The binder covers a patch of thioredoxin, from Pezizomycotina, made of the region around its redox-active cysteines, neighbouring loops and a short piece of strand. It is a 71-residue minibinder, and every replacement is made in its chain. All structures and binding changes here are computed from predicted interfaces, not measured.

Target sequence: MASSGVHNLQAHNSKADFDSARAETGTLMVVDFFATWCGPCKAIAPQVVKMSSTYPSARFYKIDVDEVPEVAQELSIRAMPTFVLFKDGQEVATVVGANPTALEAAIKQHV

Starting binder: DDEDEEEERRFERQFRRFRGDVDEYFERGLLTSEIIELFLEFLRENFERAARRPRLPPEYLRVYERLRRRQ

Structure prediction before any mutation:
């Protein structure tokens, strides 16, 4: 089976790794902000993994807001899950809540 | 004893974030029956864990009642 390309950012260097990943140009970056207590986050996760296979030119990351609060605070993440899309270092879209249809539409638009 | 206090503070932070998440969904009009059921899973799971403790946090019960009434 093809494995997902969703990268879990490490808590130790997560801000630096996030900043480096965001700075990459030419491809869409999709960031899933989640929490382990979040039922809707768990429910959408398999679909996000499937999207990472469907759009292999996009880079997928996930960030646990309780383990890496600095990045979530910087981006003012208030609901889980929240997906933030970056291209060429710029935020191009945000999808709030467990809405796979809206997420995939946003990915298609910017990939 | 210090570990119990740390665990209680962690649960309180998680519970506070959970409540905020429910409120955000409500404000944005995203709180469907299906989404409510997903939120209730967290409360049911933590209610059973919390039952092994001397007492339940009062805010946990208030959020649970609010979610039940929305169903």
């Amino acid at each position: 089976m093809a494995s997902s390309g969703v990268h879990n950012l490490q808590a130790h260097n997560s801000k630096a790794d996030f900043d480096s990943a965001r700075a990459e140009t030419g491809t869409l970056m999709v960031v899933d902000f989640f929490a382990t207590w979040c039922g809707p986050c768990k429910a959408i996760a398999p679909q996000v993994v499937k999207m990472s296979s469907t759009y292999p030119s996009a880079r997928f990351y996930k960030i646990d807001v309780d383990e890496v609060p600095e990045v979530a605070q910087e981006l003012s993440i208030r609901a889980m899950p929240t997906f933030v899309l970056f291209k060429d270092g710029q935020e191009v879209a945000t999808v709030v809540g467990a809405n796979p249809t809206a997420l995939e539409a946003a990915i298609k638009q910017h990939v | 004893d210090d570990e119990d206090e740390e665990e209680e503070r962690r649960f309180e932070r998680q519970f506070r974030r959970f409540r905020g998440d429910v409120d955000e969904y409500f404000e944005r009009g995203l709180l469907t029956s299906e989404i409510i059921e997903l939120f209730l899973e967290f409360l049911r799971e933590n209610f059973e864990r919390a039952a092994r403790r001397p007492r339940l946090p009062p805010e946990y019960l208030r959020v649970y009642e609010r979610l039940r009434r929305r169903q």

## Variant 1

Problem: What does Gln14Asn, in the binder's first helix, do to computed binding?

Solution: It goes down sharply. Both side chains touch the target's Trp37, so no contact disappears. Asparagine is one carbon shorter and may cover the ring less well.

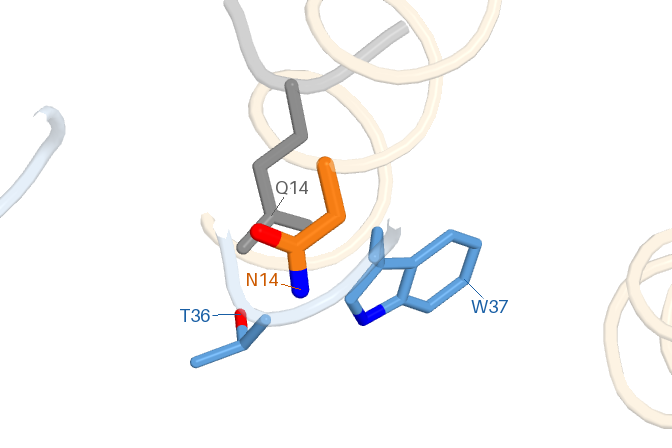
Gln14Asn beside target Thr36 and Trp37, with the old side chain gray, the new one orange and target residues blue. Throughout, dashed lines are the polar contacts of just the one model drawn; the description keeps to bonds found in a majority of the models.

## Variant 2

Problem: How does the starting design respond to Leu38Val, in the second helix?

Solution: Computed binding falls steeply. Leucine lies against target Gly39, Pro40 and Ala43, while the shorter valine misses Ala43. Binder Asp21 also leaves Trp37 and binder Ile35 leaves Pro40, suggesting a looser fit overall.

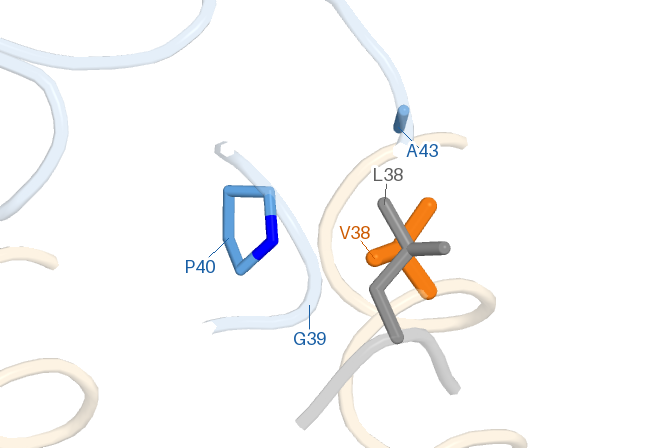
Leu38Val with target Gly39, Pro40 and Ala43.

## Variant 3

Problem: What follows from Tyr25Phe, in the first helix?

Solution: Computed binding goes far down, and no reliable placement is found. Tyrosine rests on target Met80 and Gly97 and hydrogen-bonds to the backbone of Met80 and Ala98. Phenylalanine lacks the hydroxyl, which probably anchors the helix.

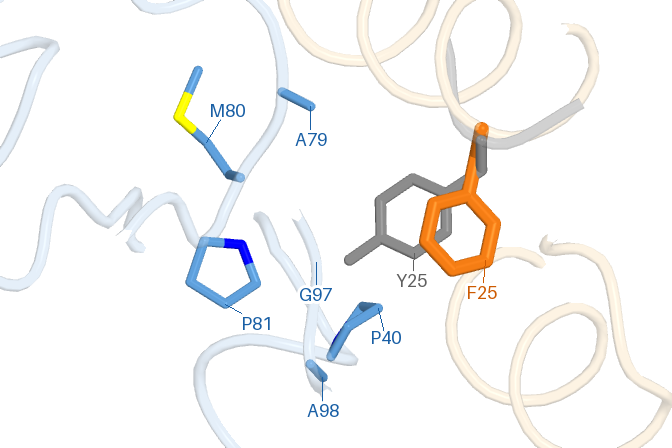
Tyr25Phe, overlaid on the earlier pose, near target Met80, Gly97 and Ala98.

## Variant 4

Problem: How does Phe18Ala, also in the first helix, fare?

Solution: Computed binding drops heavily, leaving the binder's position uncertain. Phenylalanine sits against target Trp37, and a methyl group presumably offers the tryptophan too little surface.

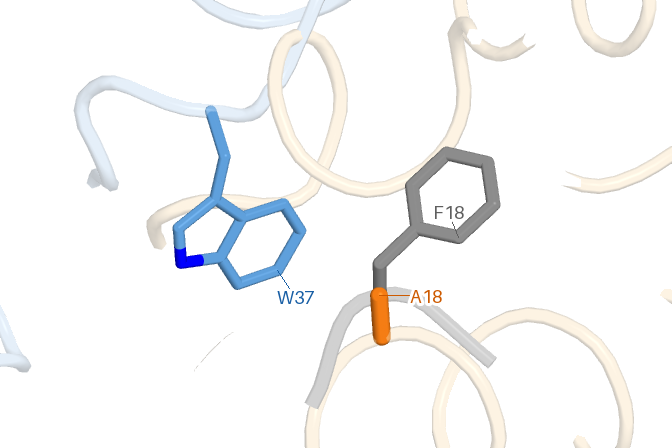
Phe18Ala, overlaid on the earlier pose, with target Trp37.

## Variant 5

Problem: What happens with Phe18Met?

Solution: Computed binding again falls a long way, with no dependable pose. Methionine is sizeable and hydrophobic but flexible, so target Trp37 seems to favor a flat, rigid partner here.

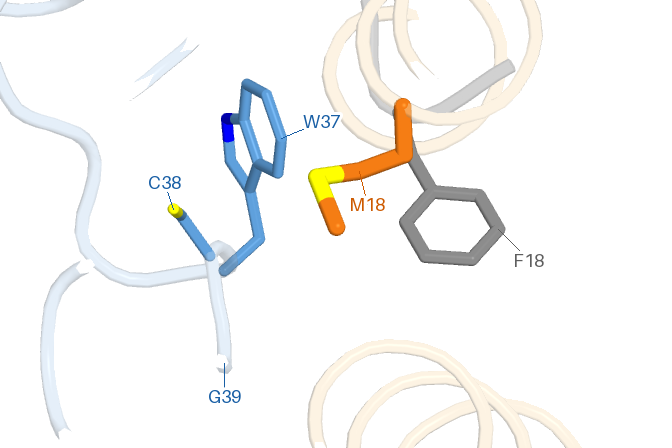
Phe18Met, overlaid on the earlier pose, with target Trp37, Cys38 and Gly39.

## Variant 6

Problem: What is the effect of Gly20Asn, in the first helix?

Solution: Computed binding goes up, and this becomes the best design so far. Glycine only grazes target Arg78 and asparagine has no lasting target contact, so contacts do not explain the gain. Removing a flexible glycine may steady the helix.

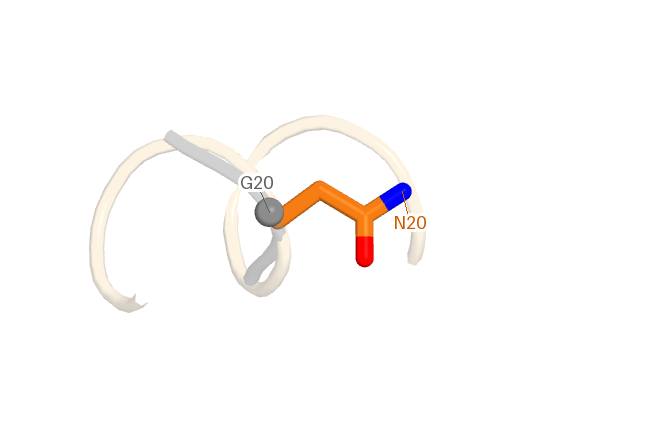
Gly20Asn, with no target residue near enough to draw.

## Variant 7

Problem: With Asn20 carried forward, what does Glu24Tyr do?

Solution: It brings computed binding down sharply. Tyrosine keeps glutamate's contacts with target Arg78 and Ala79 and adds Val96, but cannot form the salt bridge to Arg78. Binder Arg28 also loses Val96, perhaps crowded out by the ring.

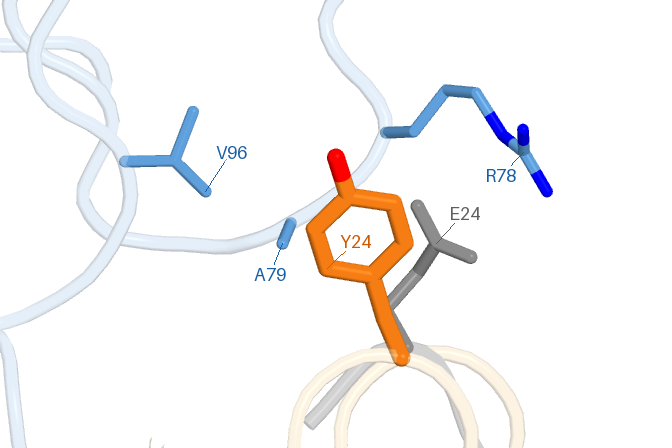
Glu24Tyr with target Arg78, Ala79 and Val96.

## Variant 8

Problem: How does Phe39Tyr, in the second helix, affect computed binding?

Solution: It goes down by a wide margin. Both rings lie on target Pro40, so the contacts give no explanation. The added hydroxyl may be poorly accommodated in nonpolar surroundings.

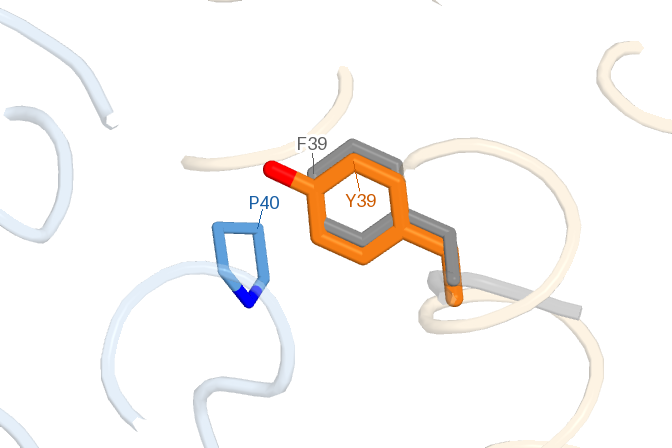
Phe39Tyr with target Pro40.

## Variant 9

Problem: What comes of Phe18Asn + Tyr25Phe + Phe39Ser?

Solution: Computed binding plunges, and the binder has no trustworthy placement. The replacements remove the rings facing target Trp37 and Pro40, plus the hydroxyl suited to bonding with the Met80 and Ala98 backbone. Tyr25Phe was very costly alone, so the shares of the other two are unknown.

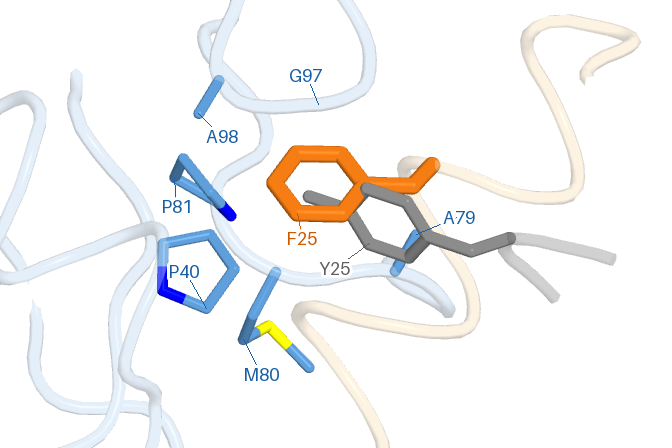
Tyr25Phe from this variant, overlaid on the earlier pose, near target Met80, Gly97 and Ala98.

## Variant 10

Problem: What comes of Asp21Ser + Arg28Lys + Phe42Tyr?

Solution: Computed binding rises, and all three join Asn20 in the best design so far. Ser21 keeps aspartate's hydrogen bond to the target's Met80 backbone, but touches Ala79 instead of Trp37 and Met80. In the first helix Lys28 still meets target Val96, and in the second Tyr42 still meets Trp37.

Binder Arg17 gains packing and a backbone hydrogen bond with target Val65, while binder Glu24 trades its Arg78 salt bridge for a bond to the Ala79 backbone. The helix may sit more snugly, but no single replacement can be credited.

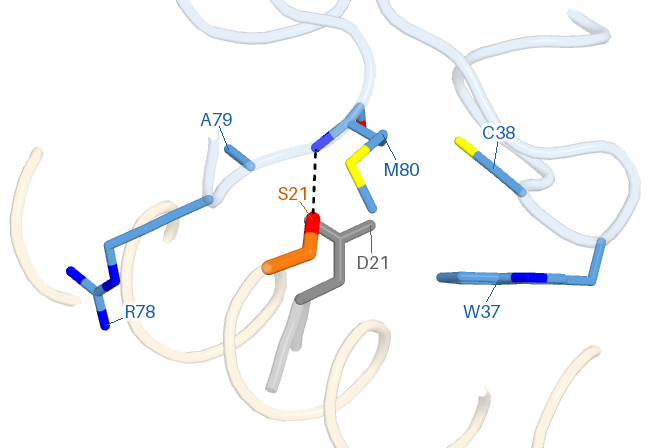
Asp21Ser with target Trp37, Ala79 and Met80.

## Variant 11

Problem: Starting from that design, how does Phe18Arg fare?

Solution: Computed binding goes down steeply, with no credible pose. Arginine can stack on tryptophan in other settings, but its charge and flexibility apparently make it a poor substitute for the ring against target Trp37.

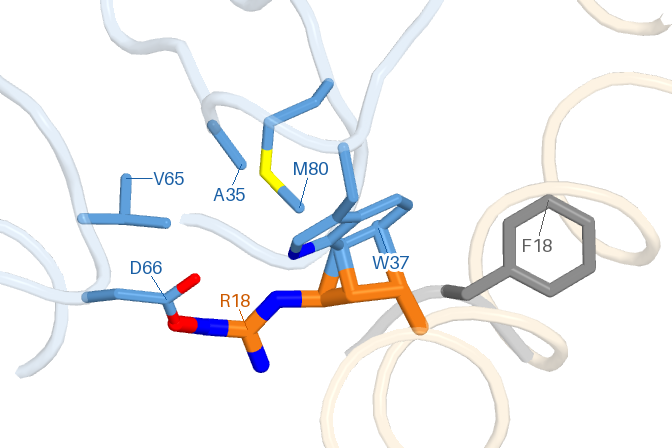
Phe18Arg near target Trp37, Val65, Asp66 and Met80.

## Variant 12

Problem: What does Leu30Glu do in the loop between the first two helices?

Solution: Computed binding suffers a large fall. Leucine's contact with target Val96 gives way to a hydrogen bond with Asn99. Binder Glu24 loses its Arg78 contact and Ala79 bond, and binder Tyr25 leaves Ala79. One polar bond seemingly cannot repay the lost hydrophobic support.

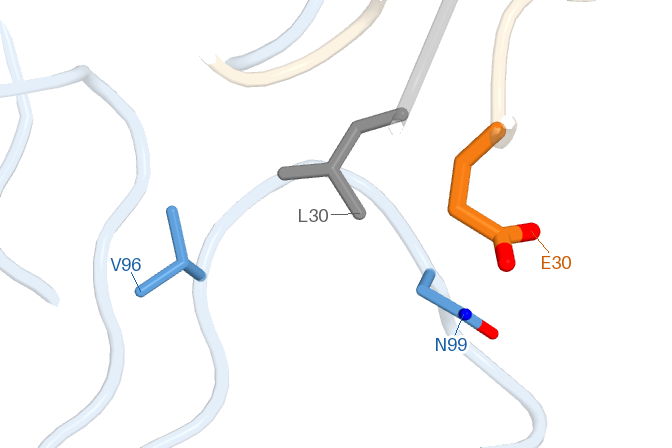
Leu30Glu with target Val96 and Asn99.

## Variant 13

Problem: What happens when Ser21Asp restores the starting residue?

Solution: Computed binding drops markedly, and the binder shifts. Serine's contact with target Ala79 and bond to the Met80 backbone vanish, and aspartate merely brushes Trp37 and Cys38. Binder Arg17 loses Val65, and binder Glu24 loses Arg78. Aspartate made the Met80 bond earlier, so the preference for small, neutral serine may depend on having Lys28 and Tyr42.

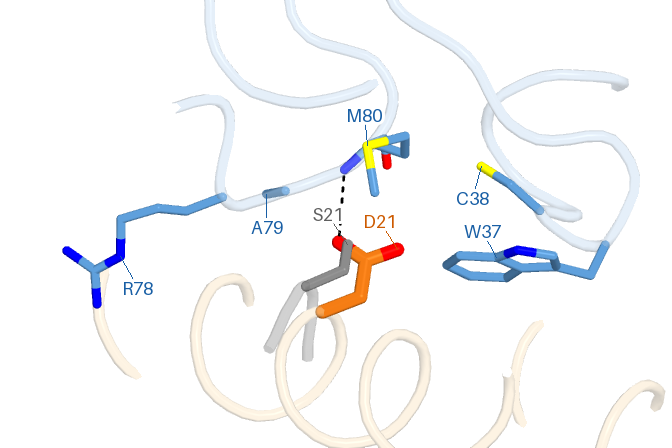
Ser21Asp with target Trp37, Cys38, Ala79 and Met80.

## Variant 14

Problem: How does Ser21Phe + Glu24Leu + Lys28Arg fare?

Solution: Computed binding goes far down, and no convincing pose emerges. Neither phenylalanine nor leucine has a side chain able to hydrogen-bond to the target backbone at Met80 or Ala79, and the ring may not fit. Arginine reached target Val96 in earlier designs, making it the least likely cause, though the effects cannot be separated.

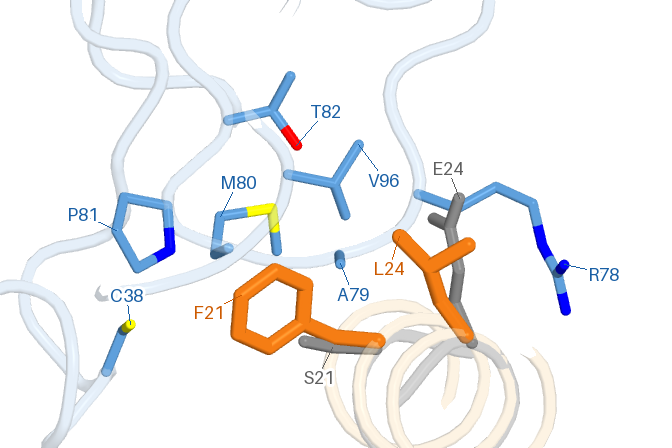
Ser21Phe and Glu24Leu, overlaid on the earlier pose, near target Arg78, Ala79, Met80 and Val96.

## Variant 15

Problem: What is the effect of Tyr42Lys?

Solution: Computed binding declines sharply. Lysine still touches target Trp37, binder Phe15 and Asn46 now do too, and binder Leu38 reaches Ala43. However, binder Arg17 loses Trp37, and binder Glu24 loses Val96 and its Ala79 bond. An aromatic ring here may hold the interface in a better arrangement.

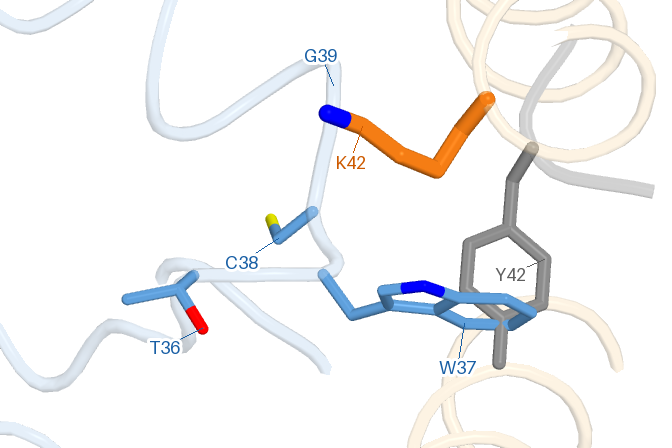
Tyr42Lys with target Thr36, Trp37, Cys38 and Gly39.

## Variant 16

Problem: What follows from Val63Leu, in the third helix?

Solution: Computed binding goes up, so Leu63 is carried into the best design so far. Neither residue has a persistent target contact to account for this. Leucine favors helices more than valine does and may stabilize the binder's own fold.

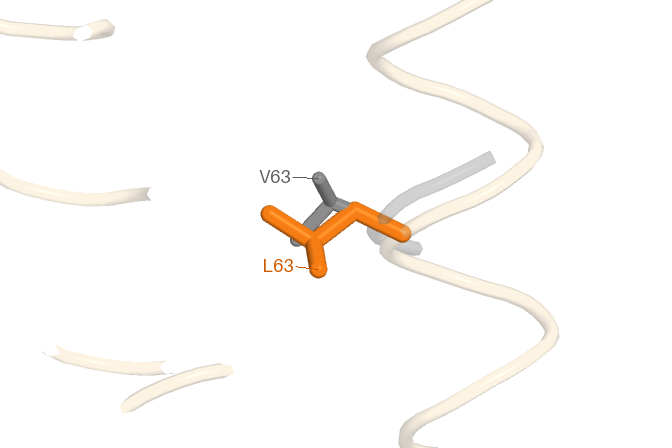
Val63Leu, with no target residue within drawing range.

## Variant 17

Problem: How does Gln14Asn fare in this newer design?

Solution: Computed binding goes down, clearly but less than in the starting design. Asparagine keeps the contact with target Trp37 and even adds a hydrogen bond to it. Both results suggest that glutamine's extra length suits this position.

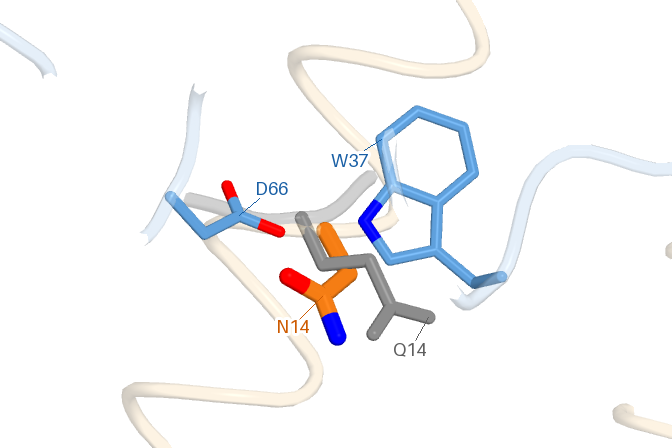
Gln14Asn with target Trp37 and Asp66.

## Variant 18

Problem: What does Tyr25Ser do?

Solution: Computed binding falls drastically, and the binder's placement becomes unreliable. Tyrosine here touches target Ala79 and Gly97 and bonds to the Met80 and Ala98 backbone. Serine has a hydroxyl but is probably too short to deliver it. Taken with Tyr25Phe, this suggests that ring and hydroxyl are both needed.

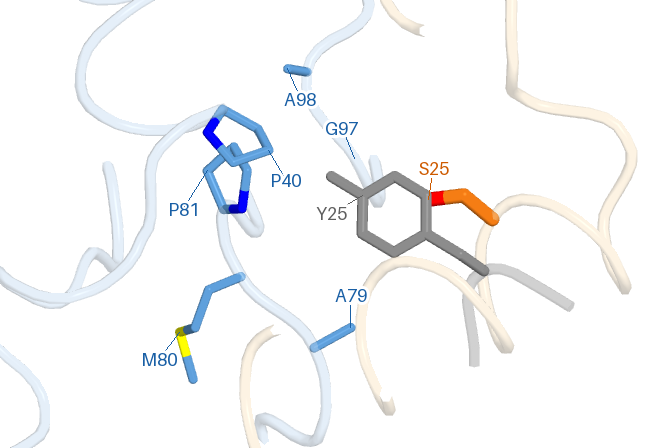
Tyr25Ser, overlaid on the earlier pose, near target Ala79, Met80, Gly97 and Ala98.

## Variant 19

Problem: What is the effect of Glu65Asp, in the third helix?

Solution: Computed binding stays about level, and the replacement is not kept. Both residues are acidic and neither holds a target contact, so little changes at the interface.

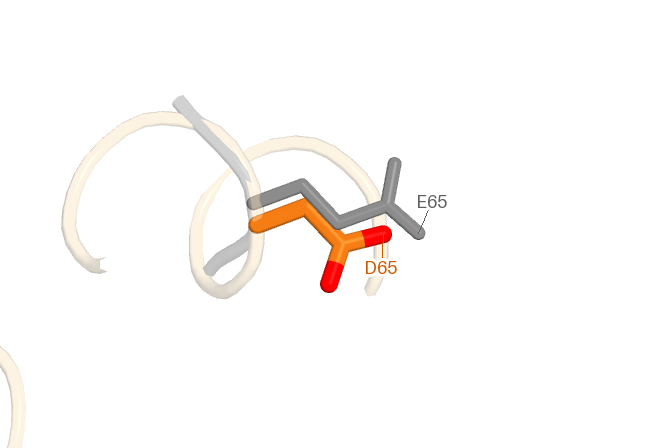
Glu65Asp, with no target residue close enough to show.

## What this target wants

The best design overall is variant 16, carrying Gly20Asn + Asp21Ser + Arg28Lys + Phe42Tyr + Val63Leu. Its computed binding is far above the start, and its interface is predicted with confidence.

Final binder: DDEDEEEERRFERQFRRFRNSVDEYFEKGLLTSEIIELFLEYLRENFERAARRPRLPPEYLRLYERLRRRQ

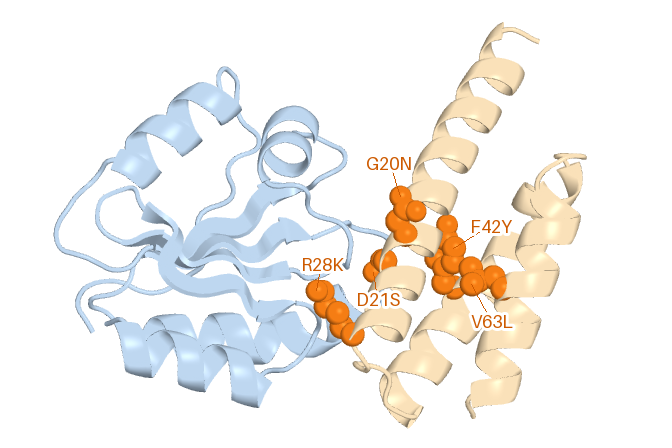
The final complex, with the target pale blue, the binder pale orange and side chains that differ from the start as orange spheres.

The predictions favor surrounding target Trp37 with binder Phe18, an aromatic residue at 42 and the long side chains of Gln14 and Arg17. Arg17 also bonds to the target's Val65 backbone and pairs with Asp66. Target Pro40 is best met by nonpolar Leu38 and Phe39.

Along the target's exposed backbone, they favor polar groups of the right reach: binder Ser21 for Met80, Glu24 for Ala79, and Tyr25 for Met80 and Ala98. Binder Leu30 and Lys28 cover target Val96, and binder Glu27 forms a salt bridge with Arg78. Away from the contacts, Asn20 and Leu63 are preferred, possibly for the sake of the fold.

The predictions argue against shortening binder residues 14 or 38, removing the rings at 18, 25 or 42, and placing charge at 30 or returning it to 21. They also disfavor tyrosine at 24 or 39, and removing its hydroxyl at 25.